The target was a DUF2795 domain-containing protein from unclassified Candidatus Melainabacteria.

Target sequence: MGERGPLPGHAYGAAAVASIFKNADFPMSKDDIMQKYGDREIEYTKGNPVKVKDVLSNIPSETFNSPADLEHAFHEKLS

Starting nanobody, numbered sequentially along the chain: EVQLLESGGGLVQAGDSLRLSCAASGRTDSINVMGWFRQAPGKEREFVAAITWNAGSTYYADSVKGRFTISRDNAKNTVYLQMNSLKPEDTAIYYCAASTQLLGPRRLPEGNFNYWGQGTQVTVSS

In silico complex, binder last:
């Protein structure tokens, strides 16, 4: 049994979110994420890199406790 | 369902400006991206500009960067295309389009847009 890992230089879905935020210091406020990462593109869906700010701008959460919390927001917006 | 109504097209001289408008009505809360495409005689329809509904990120075709500006008035559910320094090569039918998907900047192919207006003619004479 194995979880599918990303190819070198290519990450999608939850792995793409985790990769972008792997050195971030959680918990983070939405405002801090928007300031530091808002213009970063995450290719959550293959072929459709989107900016973090476009995913999070109307999400009601004020604080994200982990990269997993962010992945849930991406999944909800893009799935 | 969403209805899109374009306005603002016409005949102008090279170097002139025009502003196109696209009013959205119906279930507009489903829209994530709006944009403009154009089709010149004998050519395929091509992407011109897009704006995201939430954060207002803008994207432009290389051929119009610096001359065209897309904007949105959230209160009116209306998207504008300000076209400055028009050239004869800008002559086309301009179509407003909307997508229910959040589309990123890399490629905005027309197949990802769910709703389309009827188009408005822009003619730029030399």
């Amino acid at each position: 049994m194995g979880e599918r890992g990303p190819l070198p230089g290519h990450a999608y879905g939850a792995a793409a979110v985790a990769s972008i935020f792997k050195n971030a210091d959680f918990p983070m406020s939405k405002d801090d994420i928007m300031q530091k990462y808002g213009d970063r593109e995450i290719e959550y869906t293959k072929g459709n890199p989107v900016k973090v700010k476009d995913v999070l701008s109307n999400i009601p959460s004020e604080t994200f406790n982990s990269p997993a919390d962010l992945e849930h927001a991406f999944h909800e917006k893009l799935s | 369902e969403v209805q899109l109504l374009e306005s603002g097209g016409g005949l102008v001289q090279a170097g002139d400006s025009l502003r196109l408008s696209c009013a959205a009505s119906g279930r507009t809360d489903s829209i994530n991206v709006m944009g403009w495409f154009r089709q010149a005689p004998g050519k395929e329809r091509e992407f011109v500009a897009a704006i995201t509904w939430n954060a207002g990120s803008t994207y432009y075709a290389d051929s119009v960067k610096g001359r065209f500006t897309i904007s949105r008035d959230n209160a009116k559910n209306t998207v504008y295309l300000q076209m400055n320094s028009l050239k004869p090569e800008d002559t086309a039918i301009y179509y407003c389009a909307a997508s229910t998907q959040l589309l990123g900047p890399r490629r905005l192919p027309e197949g990802n847009f769910n709703y389309w207006g009827q188009g408005t003619q822009v003619t730029v004479s030399s």

All structures and effects on binding were computational predictions, not measurements.

The first step changed binder Asn54 to His and Arg106 to Leu. In the model this variant seemed to bind more strongly than the starting design, and it became the parent. His54, in CDR2, kept the hydrogen bond and packing that Asn had made with target Asn58. Leu106, in CDR3, still lay against target Pro49 but gave up a salt bridge to target Glu43. That bridge was apparently dispensable, though the contacts did not explain the gain.

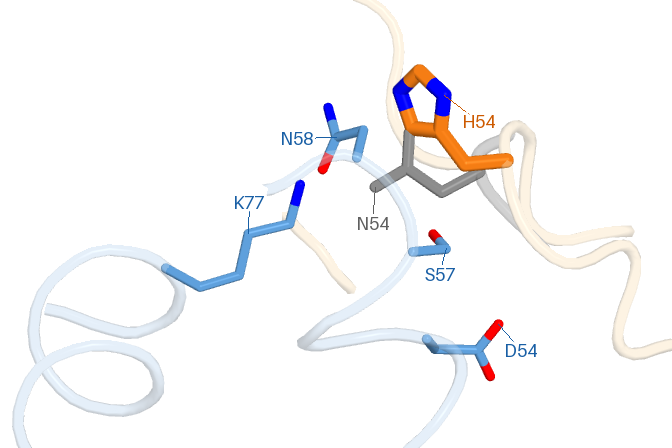
Asn54 to His near target Asp54, Ser57, Asn58 and Lys77, with the old side chain gray, the new one orange and target residues blue. The close-ups each come from a single predicted structure, whose polar contacts are dashed; the discussion ignores those that don't recur across predictions.

The variant with Leu103 to Glu and Pro105 to Glu, both in CDR3, showed greatly reduced predicted binding and was dropped. Leu103 had only grazed target Asn48 and Val50, and Pro105 target Glu41 and Pro49. The variant could not be placed reliably, perhaps because the added negative charge was repelled by Glu41.

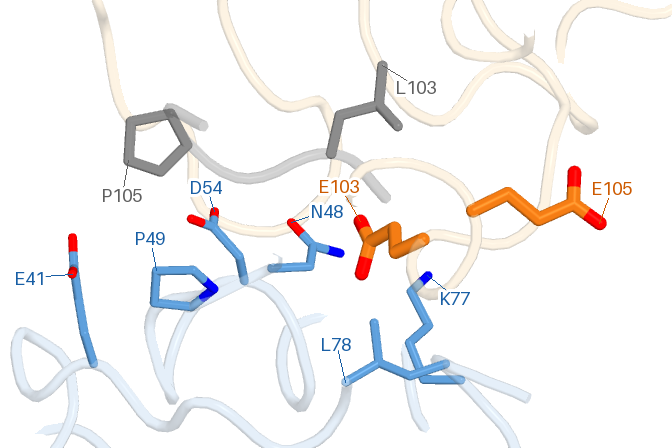
Leu103 to Glu and Pro105 to Glu, overlaid on the parent's pose near target Glu41, Asn48 and Pro49.

Introducing Ala55 to Phe in CDR2 and Leu102 to Val in CDR3 gave a decline in predicted binding, so the parent stayed. Leu102 had nestled among target Val50, Asp54, Val55, Lys77 and Leu78, with a backbone hydrogen bond to target Asn48; the shorter Val held no lasting contact. Phe55 lay against target Lys53 and Ser57, where Ala had met Lys53 and Asp54. The binder shifted, its Tyr59 engaging target Val50, Lys51 and Asp54 while its Asn32 and His54 lost target Lys77 and Asn58, respectively.

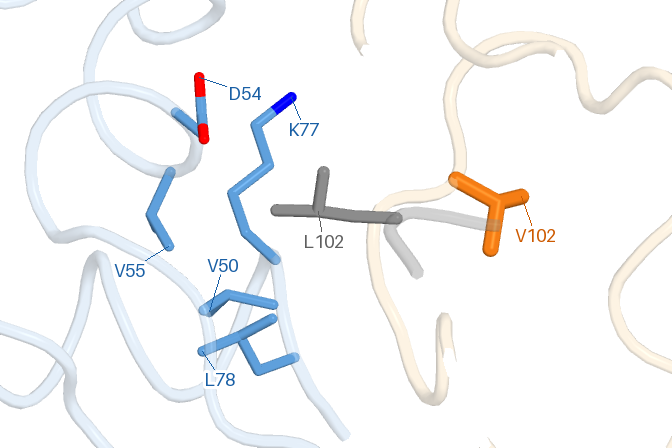
Leu102 to Val among target Val50, Asp54, Val55, Lys77 and Leu78.

Pairing Ser57 to Ile in CDR2 with Leu102 to Val seemed to weaken modelled binding, and neither edit was kept. Binder Ser57's hydrogen bond to target Asp54 gave way to Ile packing against target Lys51. Val102 reached target Val50, Val55 and Leu78, but not Leu's other partners. The pose moved again and the bond from binder Asn32 to target Lys77 was lost, suggesting that Leu's extra length helped seat the binder.

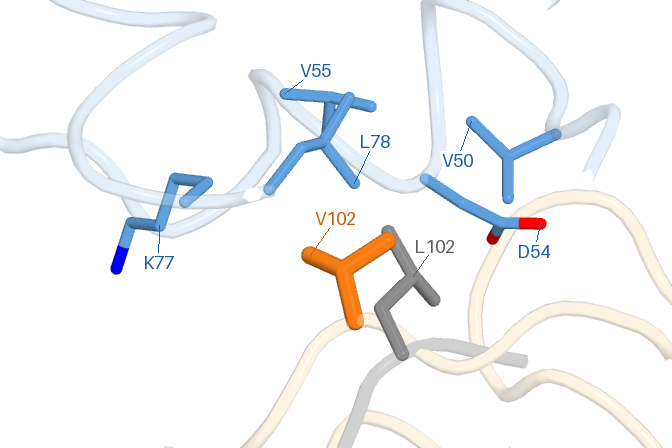
Leu102 to Val, with target Val50, Asp54, Val55, Lys77 and Leu78 drawn.

The CDR2 variant with Thr52 to Asn and Ala55 to Val showed much poorer predicted binding and was set aside. Thr52 had both hydrogen-bonded to and packed against target Asp54, with Ala55 resting on target Lys53 and Asp54. No dependable pose emerged; this closely fitted patch may have had little room for different shapes.

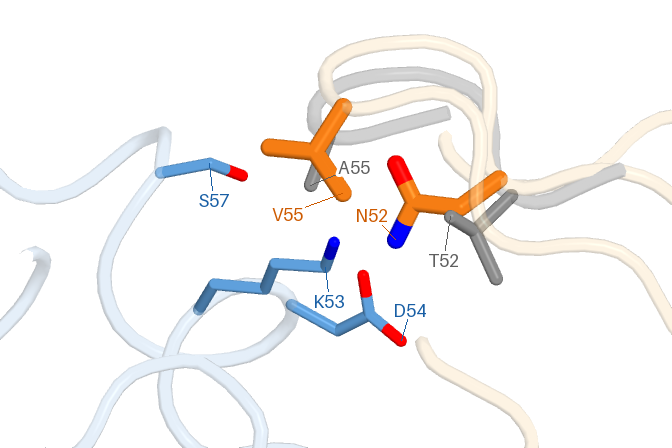
Thr52 to Asn and Ala55 to Val beside target Lys53, Asp54 and Ser57.

Introducing Leu103 to Phe and Pro109 to Arg in CDR3 brought a large improvement in predicted binding, and this became the parent. Phe103 only brushed target Asn48 and Val50, as Leu had, and neither residue at binder position 109 held a stable contact. The contacts did not account for the gain. A change in the loop's preferred shape was possible, but neither edit could be credited alone.

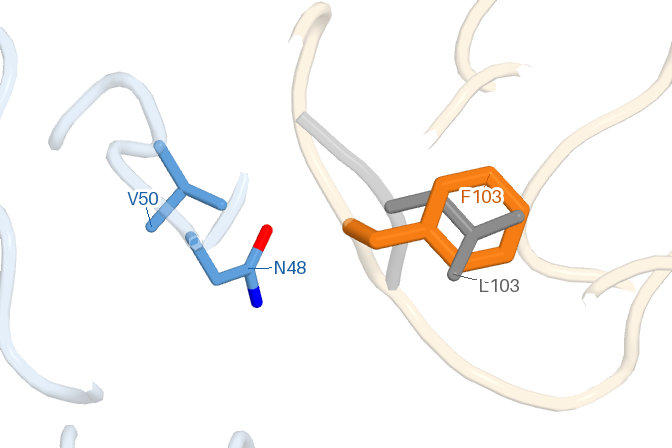
Leu103 to Phe beside target Asn48 and Val50.

With Asn32 to Asp in CDR1 and Gly104 to Trp in CDR3, computed binding seemed far weaker than the parent's, and both edits were discarded. Asn32 had hydrogen-bonded to target Lys77, and Gly104's backbone to target Asn48. Although Asp could in principle pair with Lys, the variant found no convincing placement. Trp may have crowded the loop or disfavored a backbone shape open to Gly.

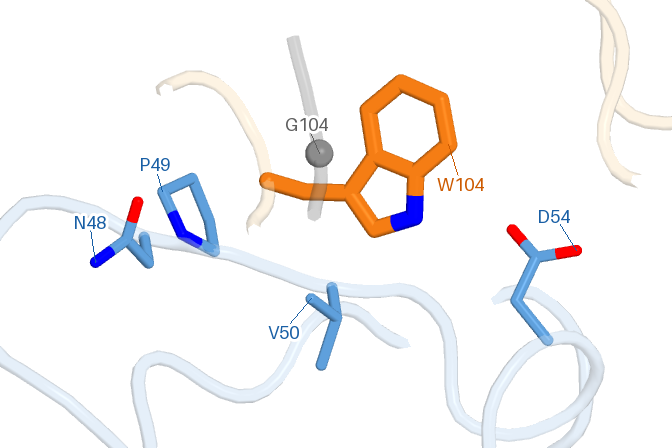
Gly104 to Trp near target Asn48, Pro49, Val50 and Asp54.

The variant with His54 to Asn in CDR2 and Arg107 to Leu in CDR3 showed sharply reduced predicted binding and was not kept. In the parent, His54 engaged target Asn58, while Arg107 hydrogen-bonded to the backbone of target Lys46 and lay against target Asn48. The new pose was uncertain. Asn54 had made the same contacts as His in the starting design, so suspicion fell on Leu107, whose side chain cannot donate a hydrogen bond, though the step did not isolate it.

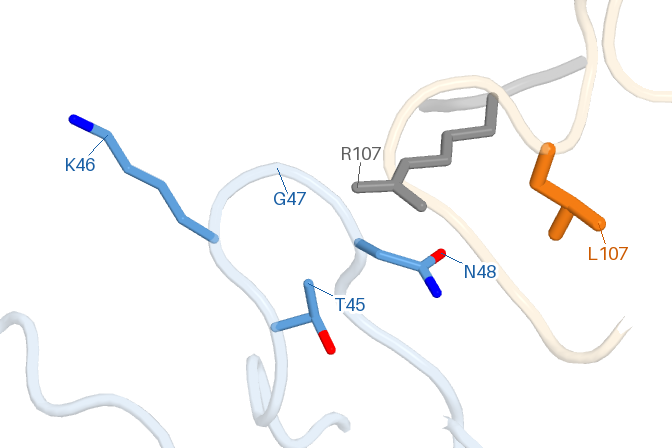
Arg107 to Leu, overlaid on the parent's pose near target Thr45, Lys46, Gly47 and Asn48.

Introducing Tyr59 to Arg in CDR2 and Gly104 to Phe in CDR3 produced a steep decline in predicted binding, leaving the parent in place. Tyr59 had skimmed target Lys51 and Asp54, whereas Arg formed a salt bridge with target Glu41 and a hydrogen bond to the backbone of target Pro49. Phe104 kept the backbone bond to target Asn48, and binder Phe103 now packed there too. However, binder Arg107 lost its hold on target Lys46 and Asn48, which may have outweighed the new contacts.

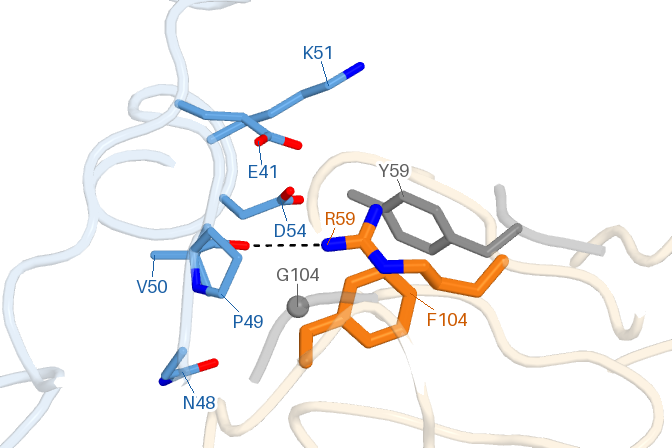
Tyr59 to Arg and Gly104 to Phe with target Glu41, Asn48, Pro49, Lys51 and Asp54.

Changing binder Thr52 to Arg and Arg107 to Tyr seemed to make modelled binding much weaker, and the parent was retained. The edits replaced the side chains bonded to target Asp54 and the target Lys46 backbone, and no trustworthy pose remained. Arg52 offered a charge complementary to Asp54, but may have been too long for the space Thr had occupied.

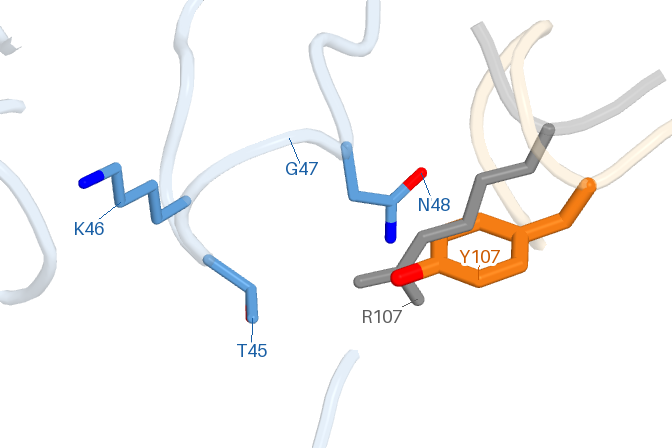
Arg107 to Tyr beside target Thr45, Lys46, Gly47 and Asn48.

The binder carrying Tyr59 to Phe and Leu106 to Phe showed greatly reduced predicted binding and was dropped. Without its hydroxyl, residue 59 lost its faint contact with target Lys51 and Asp54, while Phe106 rested on target Pro49 as Leu had. Such small contact changes did not explain so large a loss.

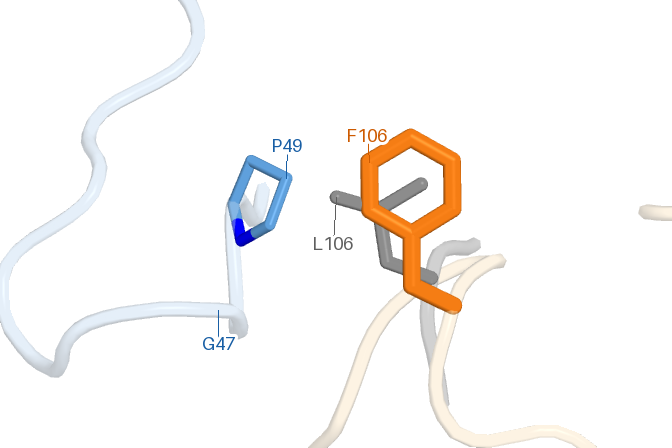
Leu106 to Phe beside target Gly47 and Pro49.

Introducing Phe103 to Asn and Gly104 to Leu in CDR3 led to a large fall in predicted binding, and neither was carried forward. The old residues had lain by target Asn48 and Val50, with Gly104 supplying the backbone bond to Asn48; the variant had no reliable pose. This again suggested a need for Gly, although losing the neighboring ring could also have mattered.

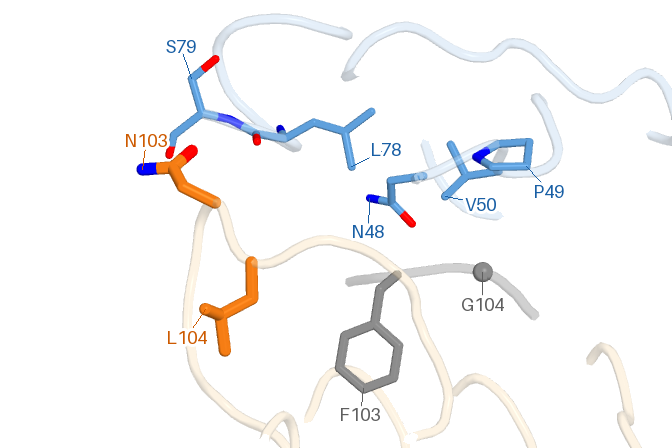
Phe103 to Asn and Gly104 to Leu, overlaid on the parent's pose near target Asn48, Pro49 and Val50.

With Ser57 to Asn and Phe103 to Ile, the nanobody seemed in the model to bind less strongly, so the parent stood. Asn57 preserved the hydrogen bond to target Asp54, and Ile103, like Phe, lightly touched target Asn48 and Val50. The unchanged contacts left the decline unexplained.

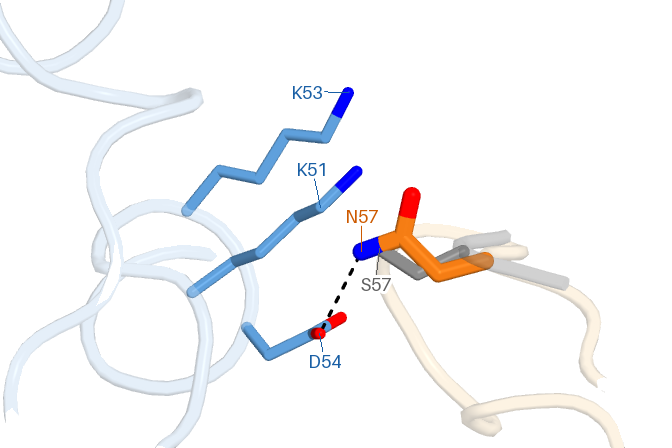
Ser57 to Asn near target Lys51, Lys53 and Asp54.

The variant with Trp53 to Val in CDR2 and Pro105 to Arg in CDR3 showed improved predicted binding and became the parent. Neither Trp53 nor Val53 made a persistent target contact. Where Pro105 had merely grazed target Glu41 and Pro49, Arg packed against Glu41 and formed a salt bridge with it. Charge pairing was a plausible cause, consistent with the earlier loss when Glu was placed here, but a contribution from Val53 could not be excluded.

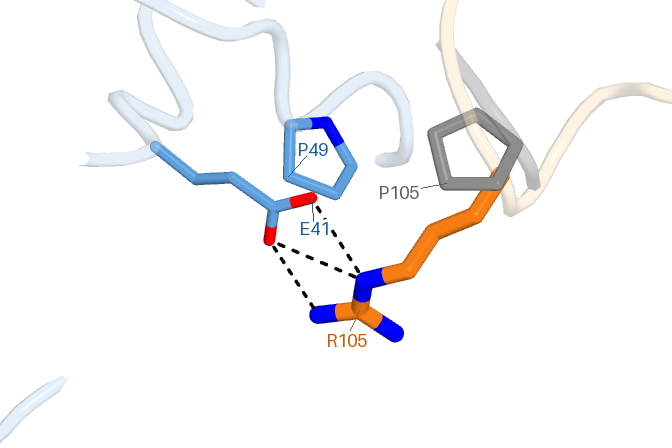
Pro105 to Arg beside target Glu41 and Pro49.

Introducing Thr52 to Glu and Gly104 to Arg into the binder caused a large decline in predicted binding, and both were discarded. The old residues had hydrogen-bonded to target Asp54 and Asn48, respectively, and the variant could not be positioned with confidence. Glu52 probably brought like charges together at Asp54, while Arg104 put bulk where Gly had none.

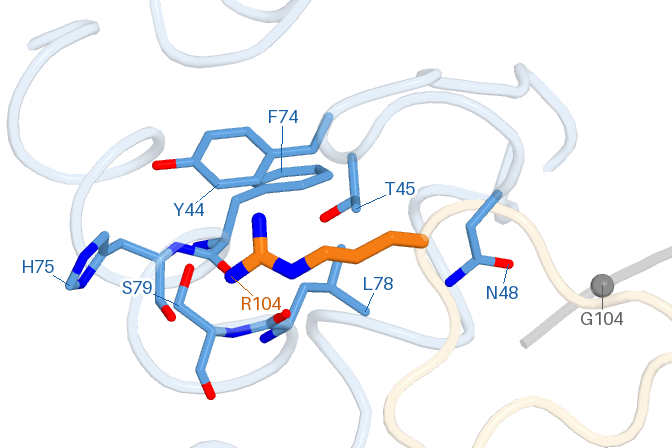
Gly104 to Arg, overlaid on the parent's pose near target Tyr44, Thr45, Asn48, Phe74, His75 and Leu78.

Changing binder Asn32 to Asp and Thr52 to Arg seemed to leave computed binding far weaker, and the parent was kept. Each edit replaced a neutral hydrogen-bonding residue with a charge opposite to that of its target partner, Lys77 or Asp54, yet no credible pose resulted. Fit may have mattered more than charge at these positions.

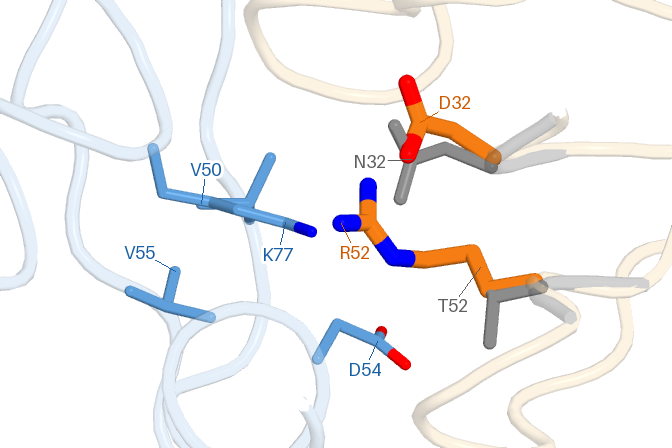
Asn32 to Asp and Thr52 to Arg, overlaid on the parent's pose near target Val50, Asp54, Val55 and Lys77.

The best design overall carried Trp53 to Val, Asn54 to His, Leu103 to Phe, Pro105 to Arg, Arg106 to Leu and Pro109 to Arg. It was predicted to bind far better than the starting nanobody, with a confidently modelled interface.

Final sequence: EVQLLESGGGLVQAGDSLRLSCAASGRTDSINVMGWFRQAPGKEREFVAAITVHAGSTYYADSVKGRFTISRDNAKNTVYLQMNSLKPEDTAIYYCAASTQLFGRLRLREGNFNYWGQGTQVTVSS

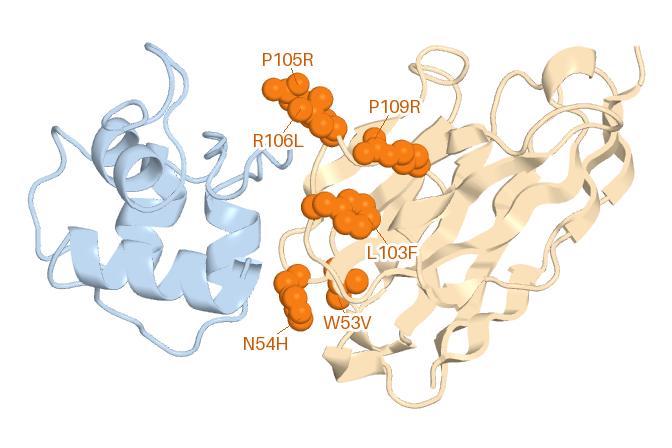
The whole final complex, with the target pale blue, the binder pale orange and side chains that differ from the start as orange spheres.

The predictions favored a binder with Leu102 seated against target Asp54, Val55, Lys77 and Leu78, and with the backbones of Leu102 and Gly104 bonded to target Asn48. Further along CDR3, they favored a positive Arg105 at target Glu41, an aliphatic Leu106 on target Pro49, and Arg107 donating hydrogen bonds to the backbone of target Lys46 and Gly47. In CDR2, the small Thr52, Ala55 and Ser57 suited target Asp54. Binder His54 and Asn32 supplied hydrogen bonds to target Asn58 and Lys77, respectively. Binder Phe103 and Arg109 were favored as a pair despite making little contact.

The predictions disfavored shortening binder Leu102, giving position 104 a side chain, replacing Thr52 or Arg107, and placing acidic residues at binder positions 32, 52, 103 or 105. Variants that altered binder Ala55, Ser57 or Tyr59, or put Phe at 106, also lost ground. Because every step combined edits, each of these single-position preferences remained an inference.